# Designing a minibinder for ribosomal protein uL18

Our target was uL18 from Methylococcus capsulatus, a protein of the large ribosomal subunit. The site ran across its strands and neighbouring loops, with helices contributing several positively charged side chains.

Target sequence: MDKKQARLKRAAKTRHVIRAMGANRLTVHRTPRHIYAQVISPDGGTVLAAASTLESAIRETLPVTGNKDAAIAVGRRIAEKALAVGISSVAFDRSGFKYHGRVKALAEAAREAGLQF

We began with a 69-residue minibinder, two helices joined by a loop: QSKIIKEIIEEFKRKLKTAIKTFENQIKEVLKEPNPKERKELIIYFIKQFIEMVINQIENLIEKLKEAQ

Folding the sequences together gives this model.
């Protein structure tokens, strides 16, 4: 395992993306039971909005938190929260997840709710 | 040694305090998850996110201090 090379590559990639974009980032993380979304400032130092299946409001309205319906709910909510704080445009950061399934469902719901990316 | 340097340091302090608060709230939410494998994965994820955010804040601080010179 080449920890040093992997770390240097990650750091360089992160700085390159931030410099190139200058945009807020919509990031996604999923586990078998949950999906979590954040909007992060361009300098990478501040969380501007967050939504997830961990939230009571979402968890209490859904029988299962690990499916596409739950991802749609999170997508709508992160767009709502981002728009409420004046963020209408983001760069989508899949965080290494492929654009399908729950990640796609979240992204499409966020777009339908008005978030541009 | 200008007033600008003092302001840069105070801004960093405020951002770090906010990041710590956000991280605390995230962990508080994760502790409500009853599945131990899910909790562990999410805790590790939030720790990594917090570390990355703090590193970014430190790099931004250094850059601003260089510009003030």
């Amino acid at each position: 395992m080449d920890k040093k090379q992997a770390r240097l590559k990650r750091a360089a990639k992160t700085r390159h993306v931030i410099r190139a974009m200058g945009a807020n980032r919509l990031t996604v993380h999923r586990t078998p039971r949950h999906i979590y979304a954040q909007v992060i400032s361009p300098d990478g130092g501040t969380v501007l909005a967050a939504a997830s299946t961990l939230e009571s409001a979402i968890r209490e309205t859904l029988p299962v938190t690990g499916n596409k319906d739950a991802a749609i709910a999170v997508g709508r909510r992160i767009a709502e929260k981002a728009l409420a704080v004046g963020i209408s445009s983001v760069a989508f950061d899949r965080s290494g997840f492929k654009y399908h399934g729950r990640v796609k469902a979240l992204a499409e719901a966020a777009r339908e709710a008005g978030l541009q990316f | 040694q200008s007033k600008i340097i003092k302001e840069i340091i105070e801004e960093f302090k405020r951002k770090l305090k906010t990041a710590i608060k956000t991280f605390e709230n995230q962990i508080k939410e994760v502790l409500k998850e009853p599945n131990p494998k899910e909790r562990k994965e999410l805790i590790i994820y939030f720790i990594k996110q917090f570390i990355e955010m703090v590193i970014n804040q430190i790099e931004n601080l250094i850059e601003k201090l260089k510009e003030a010179q």

The binder's loop and the start of its second helix met the target around Thr31 and Arg33. Both helices reached target Tyr36, and the far end of the second lay along the target loop from Asp43 to Val47. Nothing was measured in a laboratory: all structures and effects on binding were computed.

## 1. Glu38Asp and Phe46Trp

After Glu38Asp and Phe46Trp, both in the second helix, the binder showed a large predicted loss in affinity relative to the starting design. Binder Glu38 had hydrogen-bonded to target Thr31 and the backbone of Arg33. Aspartate, one carbon shorter, traded those bonds for a salt bridge with Arg33. The tryptophan kept phenylalanine's contact with target Tyr36 and added Gln38. Lost reach may have mattered, although the bulkier ring could also have been responsible.

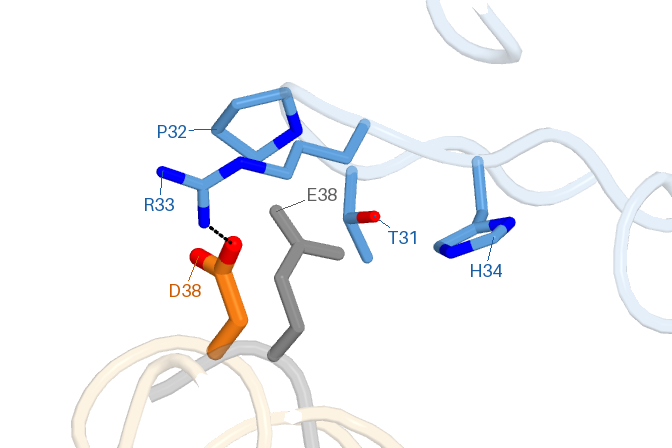
Binder mutation Glu38Asp, with the old side chain gray, the new one orange, and target Thr31, Pro32, Arg33 and His34 blue. Throughout, dashed lines are the polar contacts of just the one model drawn; a bond that most other predictions lack is treated as absent in the text.

## 2. Glu33Arg and Leu42Arg

Glu33Arg and Leu42Arg, compared with the starting design, produced far looser predicted binding. In the binder's loop, Glu33 had formed salt bridges with target Arg33 and Arg59 and a hydrogen bond to His34. On the second helix, Leu42 had rested against target Thr31 and Leu54. This candidate could not be placed reliably, plausibly because one new positive charge faced arginines while the other replaced nonpolar packing.

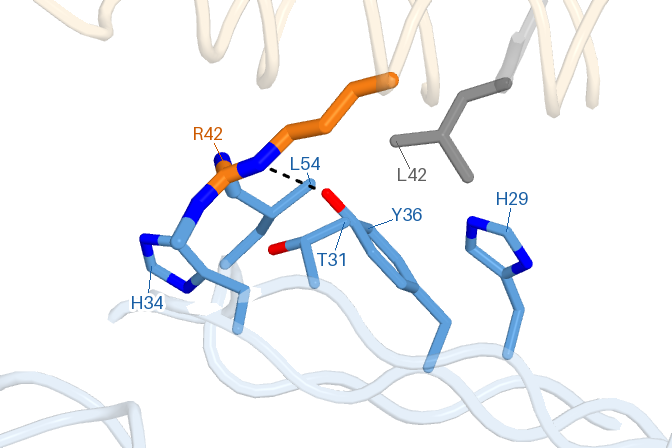
Binder mutation Leu42Arg beside target Thr31, His34, Tyr36 and Leu54.

## 3. Glu38Pro and Glu41Phe

Once Glu38Pro and Glu41Phe were made, the modelled interaction was severely undermined. Both glutamates, early in the binder's second helix, had touched target Thr31, and no convincing complex emerged without them. Proline could not supply Glu38's side-chain hydrogen bonds, and phenylalanine may have been too bulky for its place.

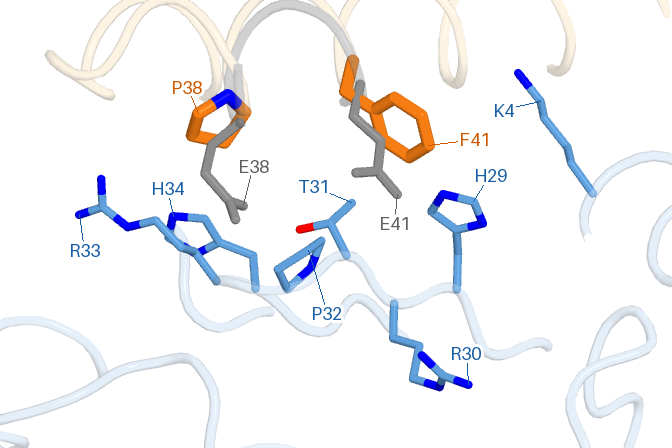
Binder mutations Glu38Pro and Glu41Phe near target Lys4 and His29 through His34.

## 4. Glu33Asn and Glu38Asn

According to the model, Glu33Asn with Glu38Asn probably lowered affinity a great deal. Both binder glutamates had engaged target Arg33, and the new arrangement was too uncertain to read. Asparagine could still offer hydrogen bonds, but it was shorter and uncharged, which suggested that polarity alone was not enough here.

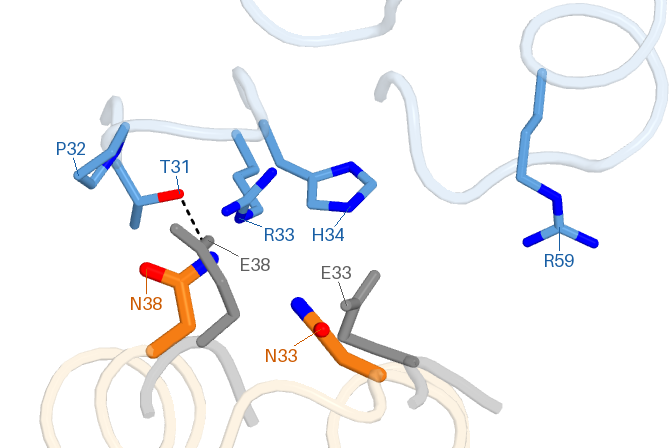
Binder mutations Glu33Asn and Glu38Asn with target Thr31, Arg33, His34 and Arg59.

## 5. Pro34Tyr and Asn60Lys

After Pro34Tyr and Asn60Lys, the binder lost predicted affinity relative to the starting design. Asn60, late in the second helix, had hydrogen-bonded to both the backbone and side chain of target Asp43. Lysine only grazed that aspartate, despite its complementary charge. In the binder's loop, tyrosine lost proline's faint contact with target Arg59 and may also have left the backbone more flexible.

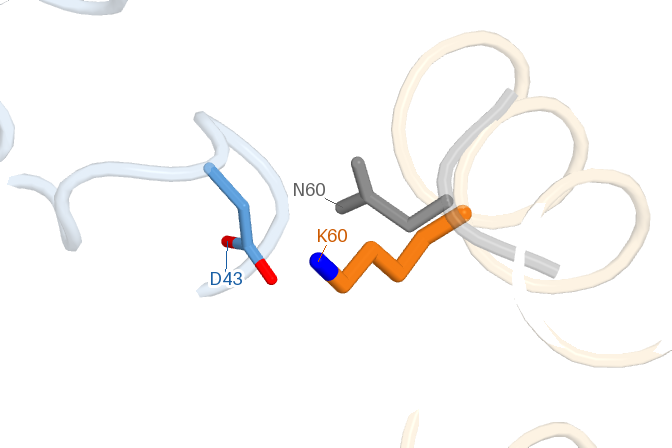
Binder mutation Asn60Lys beside target Asp43.

## 6. Gln26Leu and Glu29Leu

Gln26Leu and Glu29Leu in the first helix produced tighter predicted binding than the starting design. Binder position 26 exchanged a hydrogen bond to target Tyr36 for packing against it. At position 29, glutamate had merely brushed target Leu54, whereas leucine settled against it. Burying nonpolar surface was the likely benefit, though neither mutation was tested alone. Both were carried forward into the best design so far.

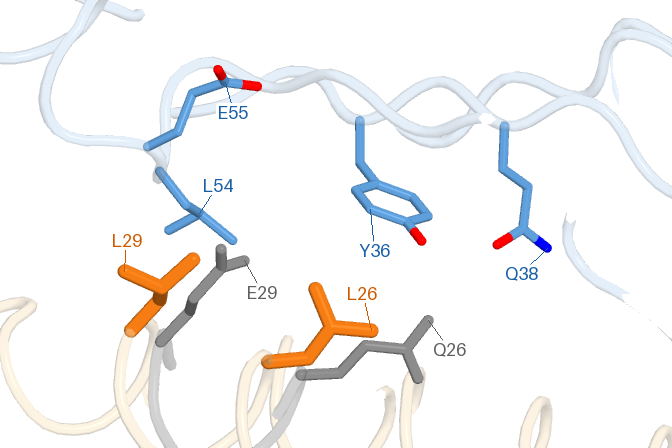
Binder mutations Gln26Leu and Glu29Leu with target Tyr36, Gln38, Leu54 and Glu55.

## 7. Glu33Lys and Gln57Ile

Once Glu33Lys and Gln57Ile were made, the computed interaction was much weaker than in the best design so far. No dependable placement was found, so the old contacts were our only guide. Lysine reversed the charge that had paired with target Arg33 and Arg59. Isoleucine, on the second helix, removed an amide that had hydrogen-bonded to the backbone of target Gly45. Either could have been costly.

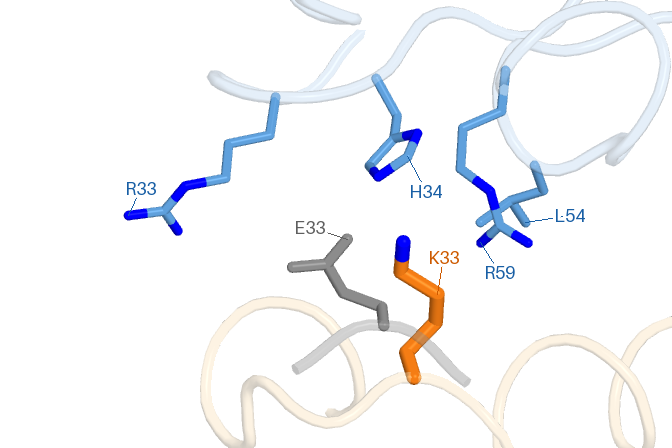
Binder mutation Glu33Lys with target Arg33, His34, Leu54 and Arg59.

## 8. Phe46Val and Gln49Ser

In the model, Phe46Val with Gln49Ser probably reduced affinity sharply. Binder Phe46 had lain against target Tyr36 and Leu54, while Gln49 had only skimmed target Gln38. Neither smaller replacement held a contact, and binder Leu42 also came away from target His34. Losing the ring seemed the likelier cause, since valine covered much less surface.

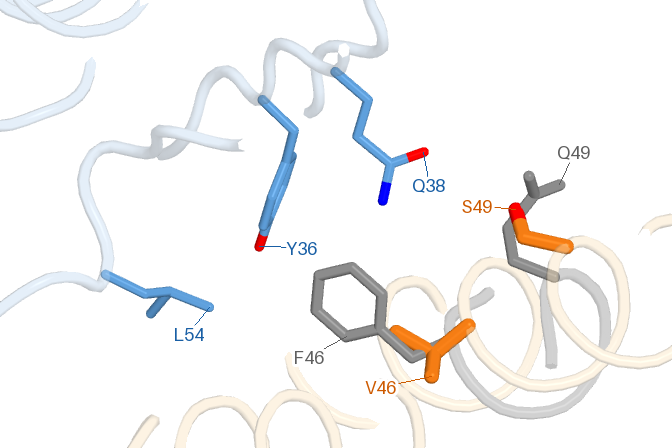
Binder mutations Phe46Val and Gln49Ser opposite target Tyr36, Gln38 and Leu54.

## 9. Glu33Gln and Asn60Pro

After Glu33Gln and Asn60Pro, predicted affinity fell far below that of the best design so far. The binder's position became uncertain. Glutamine kept glutamate's size but lacked the charge for salt bridges with target Arg33 and Arg59. Proline removed the amide that had bonded to target Asp43 and may have distorted the binder's helix.

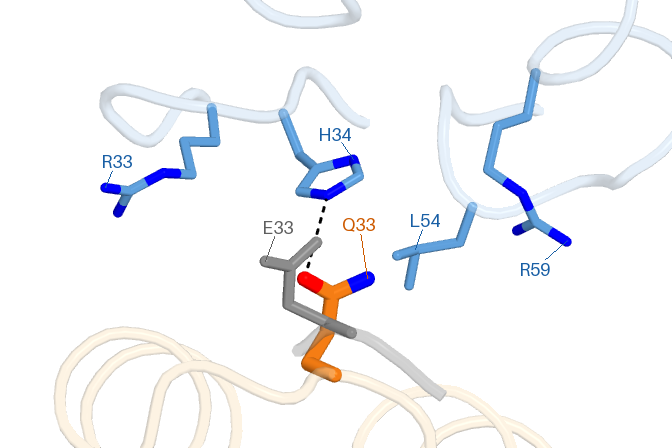
Binder mutation Glu33Gln near target Arg33, His34, Leu54 and Arg59.

## 10. Leu29Tyr and Tyr45His

Leu29Tyr and Tyr45His, compared with the best design so far, produced much looser modelled binding. The new tyrosine still met target Leu54 and added Glu55, while the histidine, on the second helix, stayed against target His29. Binder Gln49 gained a hydrogen bond to target Gln38, and binder Leu42 lost target His34. These modest shifts did not explain so large a decline.

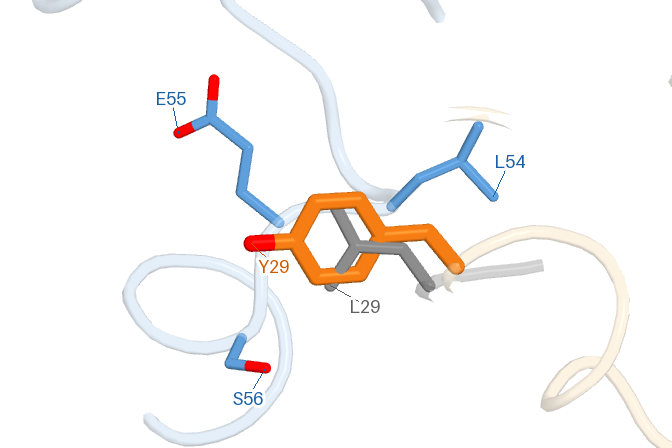
Binder mutation Leu29Tyr beside target Leu54, Glu55 and Ser56.

## 11. Lys32Arg and Glu38Gln

With Lys32Arg and Glu38Gln in place, the predicted interaction was greatly weakened. Glutamine preserved the hydrogen bonds to target Thr31 and the Arg33 backbone but gave up a negative charge. The new arginine, ending the first helix, bonded to target Ser56 but sat close to target Arg59, which lysine had scarcely reached. Binder Asn35 and Leu42 lost contact with target Arg33 and His34 respectively, although binder Gln49 gained a bond to target Gln38. A poorer charge match was one plausible reading.

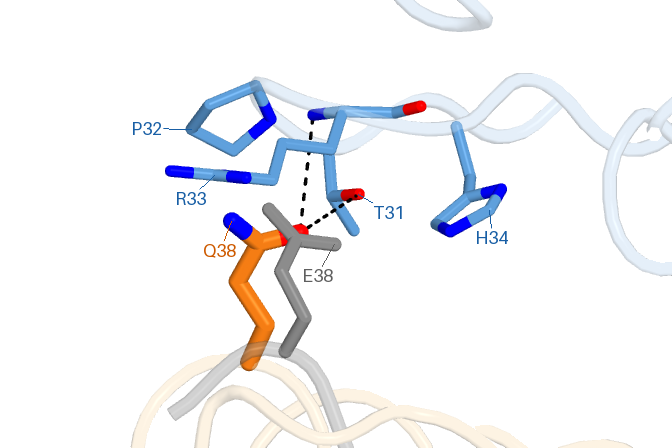
Binder mutation Glu38Gln with target Thr31, Pro32, Arg33 and His34.

## 12. Phe46Met and Asn60Ser

By the model's estimate, Phe46Met with Asn60Ser probably cost a great deal of affinity. Methionine lost the ring's contact with target Tyr36 and hardly reached Leu54. Serine lost asparagine's hydrogen bonds to target Asp43. One position stayed nonpolar and the other polar, so shape and reach appeared to matter at one or both.

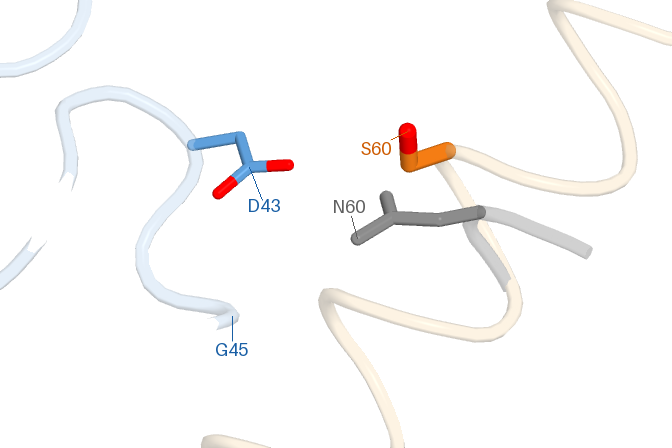
Binder mutation Asn60Ser near target Asp43 and Gly45.

## 13. Leu29Phe and Val30Trp

After Leu29Phe and Val30Trp, the binder showed a steep loss in computed affinity. Binder Leu29 had nestled against target Leu54, with its neighbour Val30 at the fringe of that contact. Two large rings may have overcrowded the spot, but the modelled complex was too uncertain to confirm it.

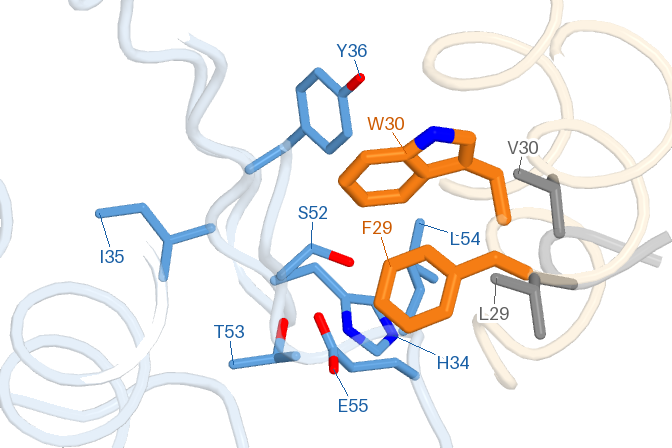
Binder mutations Leu29Phe and Val30Trp, overlaid on the earlier design's pose, near target His34, Tyr36 and Leu54.

## 14. Ile44Glu and Gln49Thr

Ile44Glu and Gln49Thr in the second helix produced tighter predicted binding than the best design so far. Isoleucine had made no lasting contact, and glutamate just reached target Lys4. Threonine gave up glutamine's marginal contact with target Gln38. Attraction to a positively charged neighbourhood may have helped, but the contacts offered no clear explanation. Both mutations were carried forward alongside the two leucines.

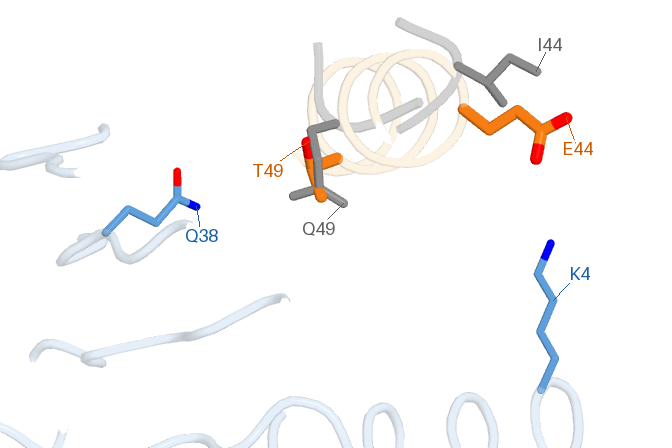
Binder mutations Ile44Glu and Gln49Thr with target Lys4 and Gln38.

## 15. Leu29Glu and Pro36Lys

Once Leu29Glu and Pro36Lys were made, the modelled interaction was weaker than in this updated design. Restoring glutamate at binder position 29 replaced packing against target Leu54 with glancing contacts to Leu54 and Arg59. Position 36, at the start of the second helix, held no contact before or after. Binder Asn60 gained a hydrogen bond to target Arg19, apparently too little to compensate.

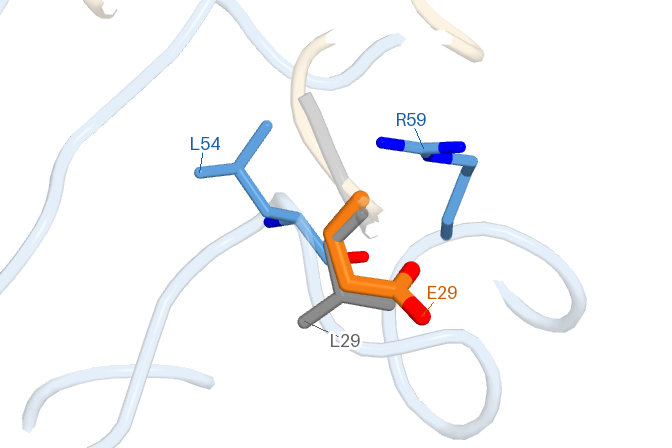
Binder mutation Leu29Glu near target Leu54 and Arg59.

## 16. Leu29Glu and Glu52Asp

According to the model, Leu29Glu with Glu52Asp probably lowered affinity. Binder Glu29 again only brushed target Leu54 and Arg59, while position 52, on the second helix, made no consistent contact in either form. Elsewhere, binder Glu33 lost its salt bridge with target Arg59, and binder Leu42 and Met53 slipped off target Leu54 and Thr46 respectively. Two declines sharing Leu29Glu pointed to the leucine's value, without strictly isolating it.

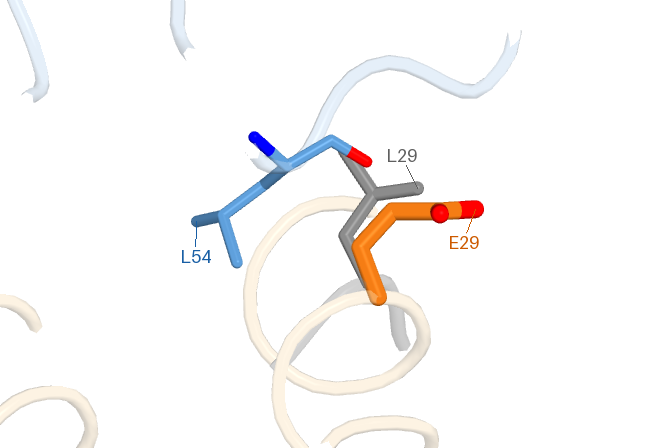
Binder mutation Leu29Glu beside target Leu54.

## 17. Leu29Asn and Tyr45Arg

After Leu29Asn and Tyr45Arg, expected affinity was far below that of the best design so far. Binder Leu29 had covered target Leu54, and binder Tyr45 had leaned on target His29 and Tyr36. No trustworthy arrangement emerged, perhaps because a polar amide and a positive charge were poor substitutes for nonpolar and aromatic surfaces.

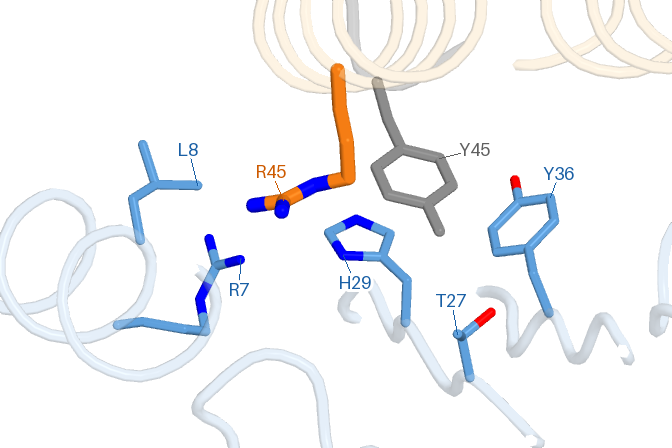
Binder mutation Tyr45Arg with target Arg7, Leu8, His29 and Tyr36.

## 18. Leu42Ile and Met53Trp

Leu42Ile and Met53Trp, compared with the best design so far, produced far looser predicted binding. On the binder's second helix, Leu42 had fitted against target Thr31, His34 and Leu54, and Met53 had stretched along target Gly45, Thr46 and Val47. The model could not settle on a placement. Isoleucine's branching near the backbone or tryptophan's rigid bulk may have spoiled the fit.

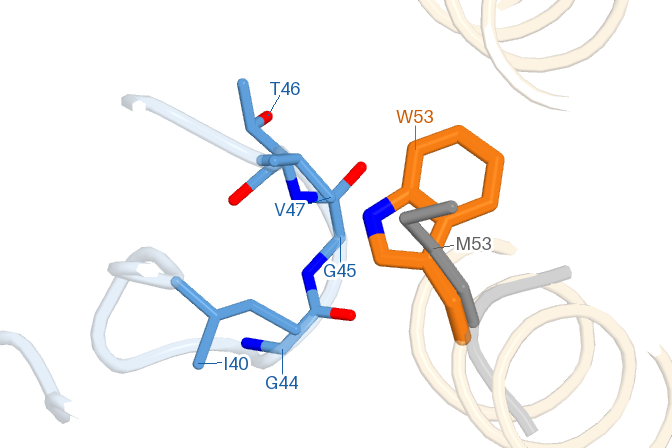
Binder mutation Met53Trp, overlaid on the earlier design's pose, near target Ile40 and Gly44 through Val47.

## What this target wanted from a binder

The best design overall was candidate 14, carrying Gln26Leu, Glu29Leu, Ile44Glu and Gln49Thr. It was predicted to bind far better than the starting design, with a confidently modelled interface.

Final sequence: QSKIIKEIIEEFKRKLKTAIKTFENLIKLVLKEPNPKERKELIEYFIKTFIEMVINQIENLIEKLKEAQ

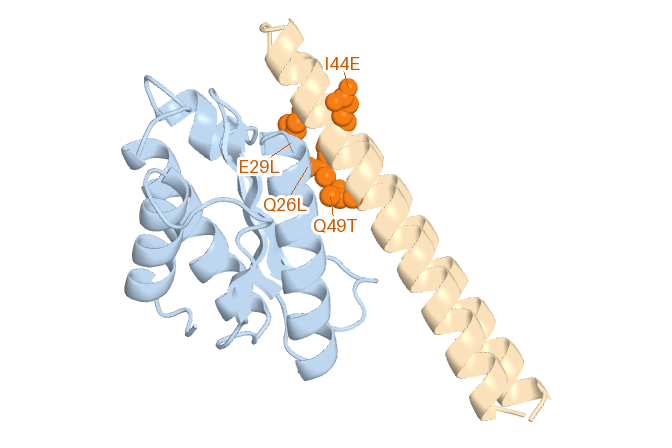
The final complex, with the target pale blue, the binder pale orange, and side chains that differ from the start as orange spheres.

So what should we take away? Mutations always came in pairs, which made every lesson about a single position an inference. At the positively charged end of the site, the predictions favored glutamates at binder positions 33 and 38, the first pairing with target Arg33 and Arg59, the second bonding to Thr31 and the Arg33 backbone. Candidates that shortened or neutralized either, or reversed the charge at 33, all fared poorly.

In the middle, they favored nonpolar cover for target Tyr36 and Leu54 and their neighbours, using binder leucines at 26, 29 and 42 and the rings of Tyr45 and Phe46. Glutamate at binder position 44 with threonine at 49 also helped, for less obvious reasons. Along the target's Asp43 to Val47 loop, they favored keeping the binder's flexible Met53 and the hydrogen-bonding amides of Gln57 and Asn60. Binder Asn56 bonded there too but was never varied.

The predictions argued against positive charge facing the target's arginines, prolines at contacting helix positions, replacing the central rings, and putting bulky aromatics where leucine or methionine already fitted.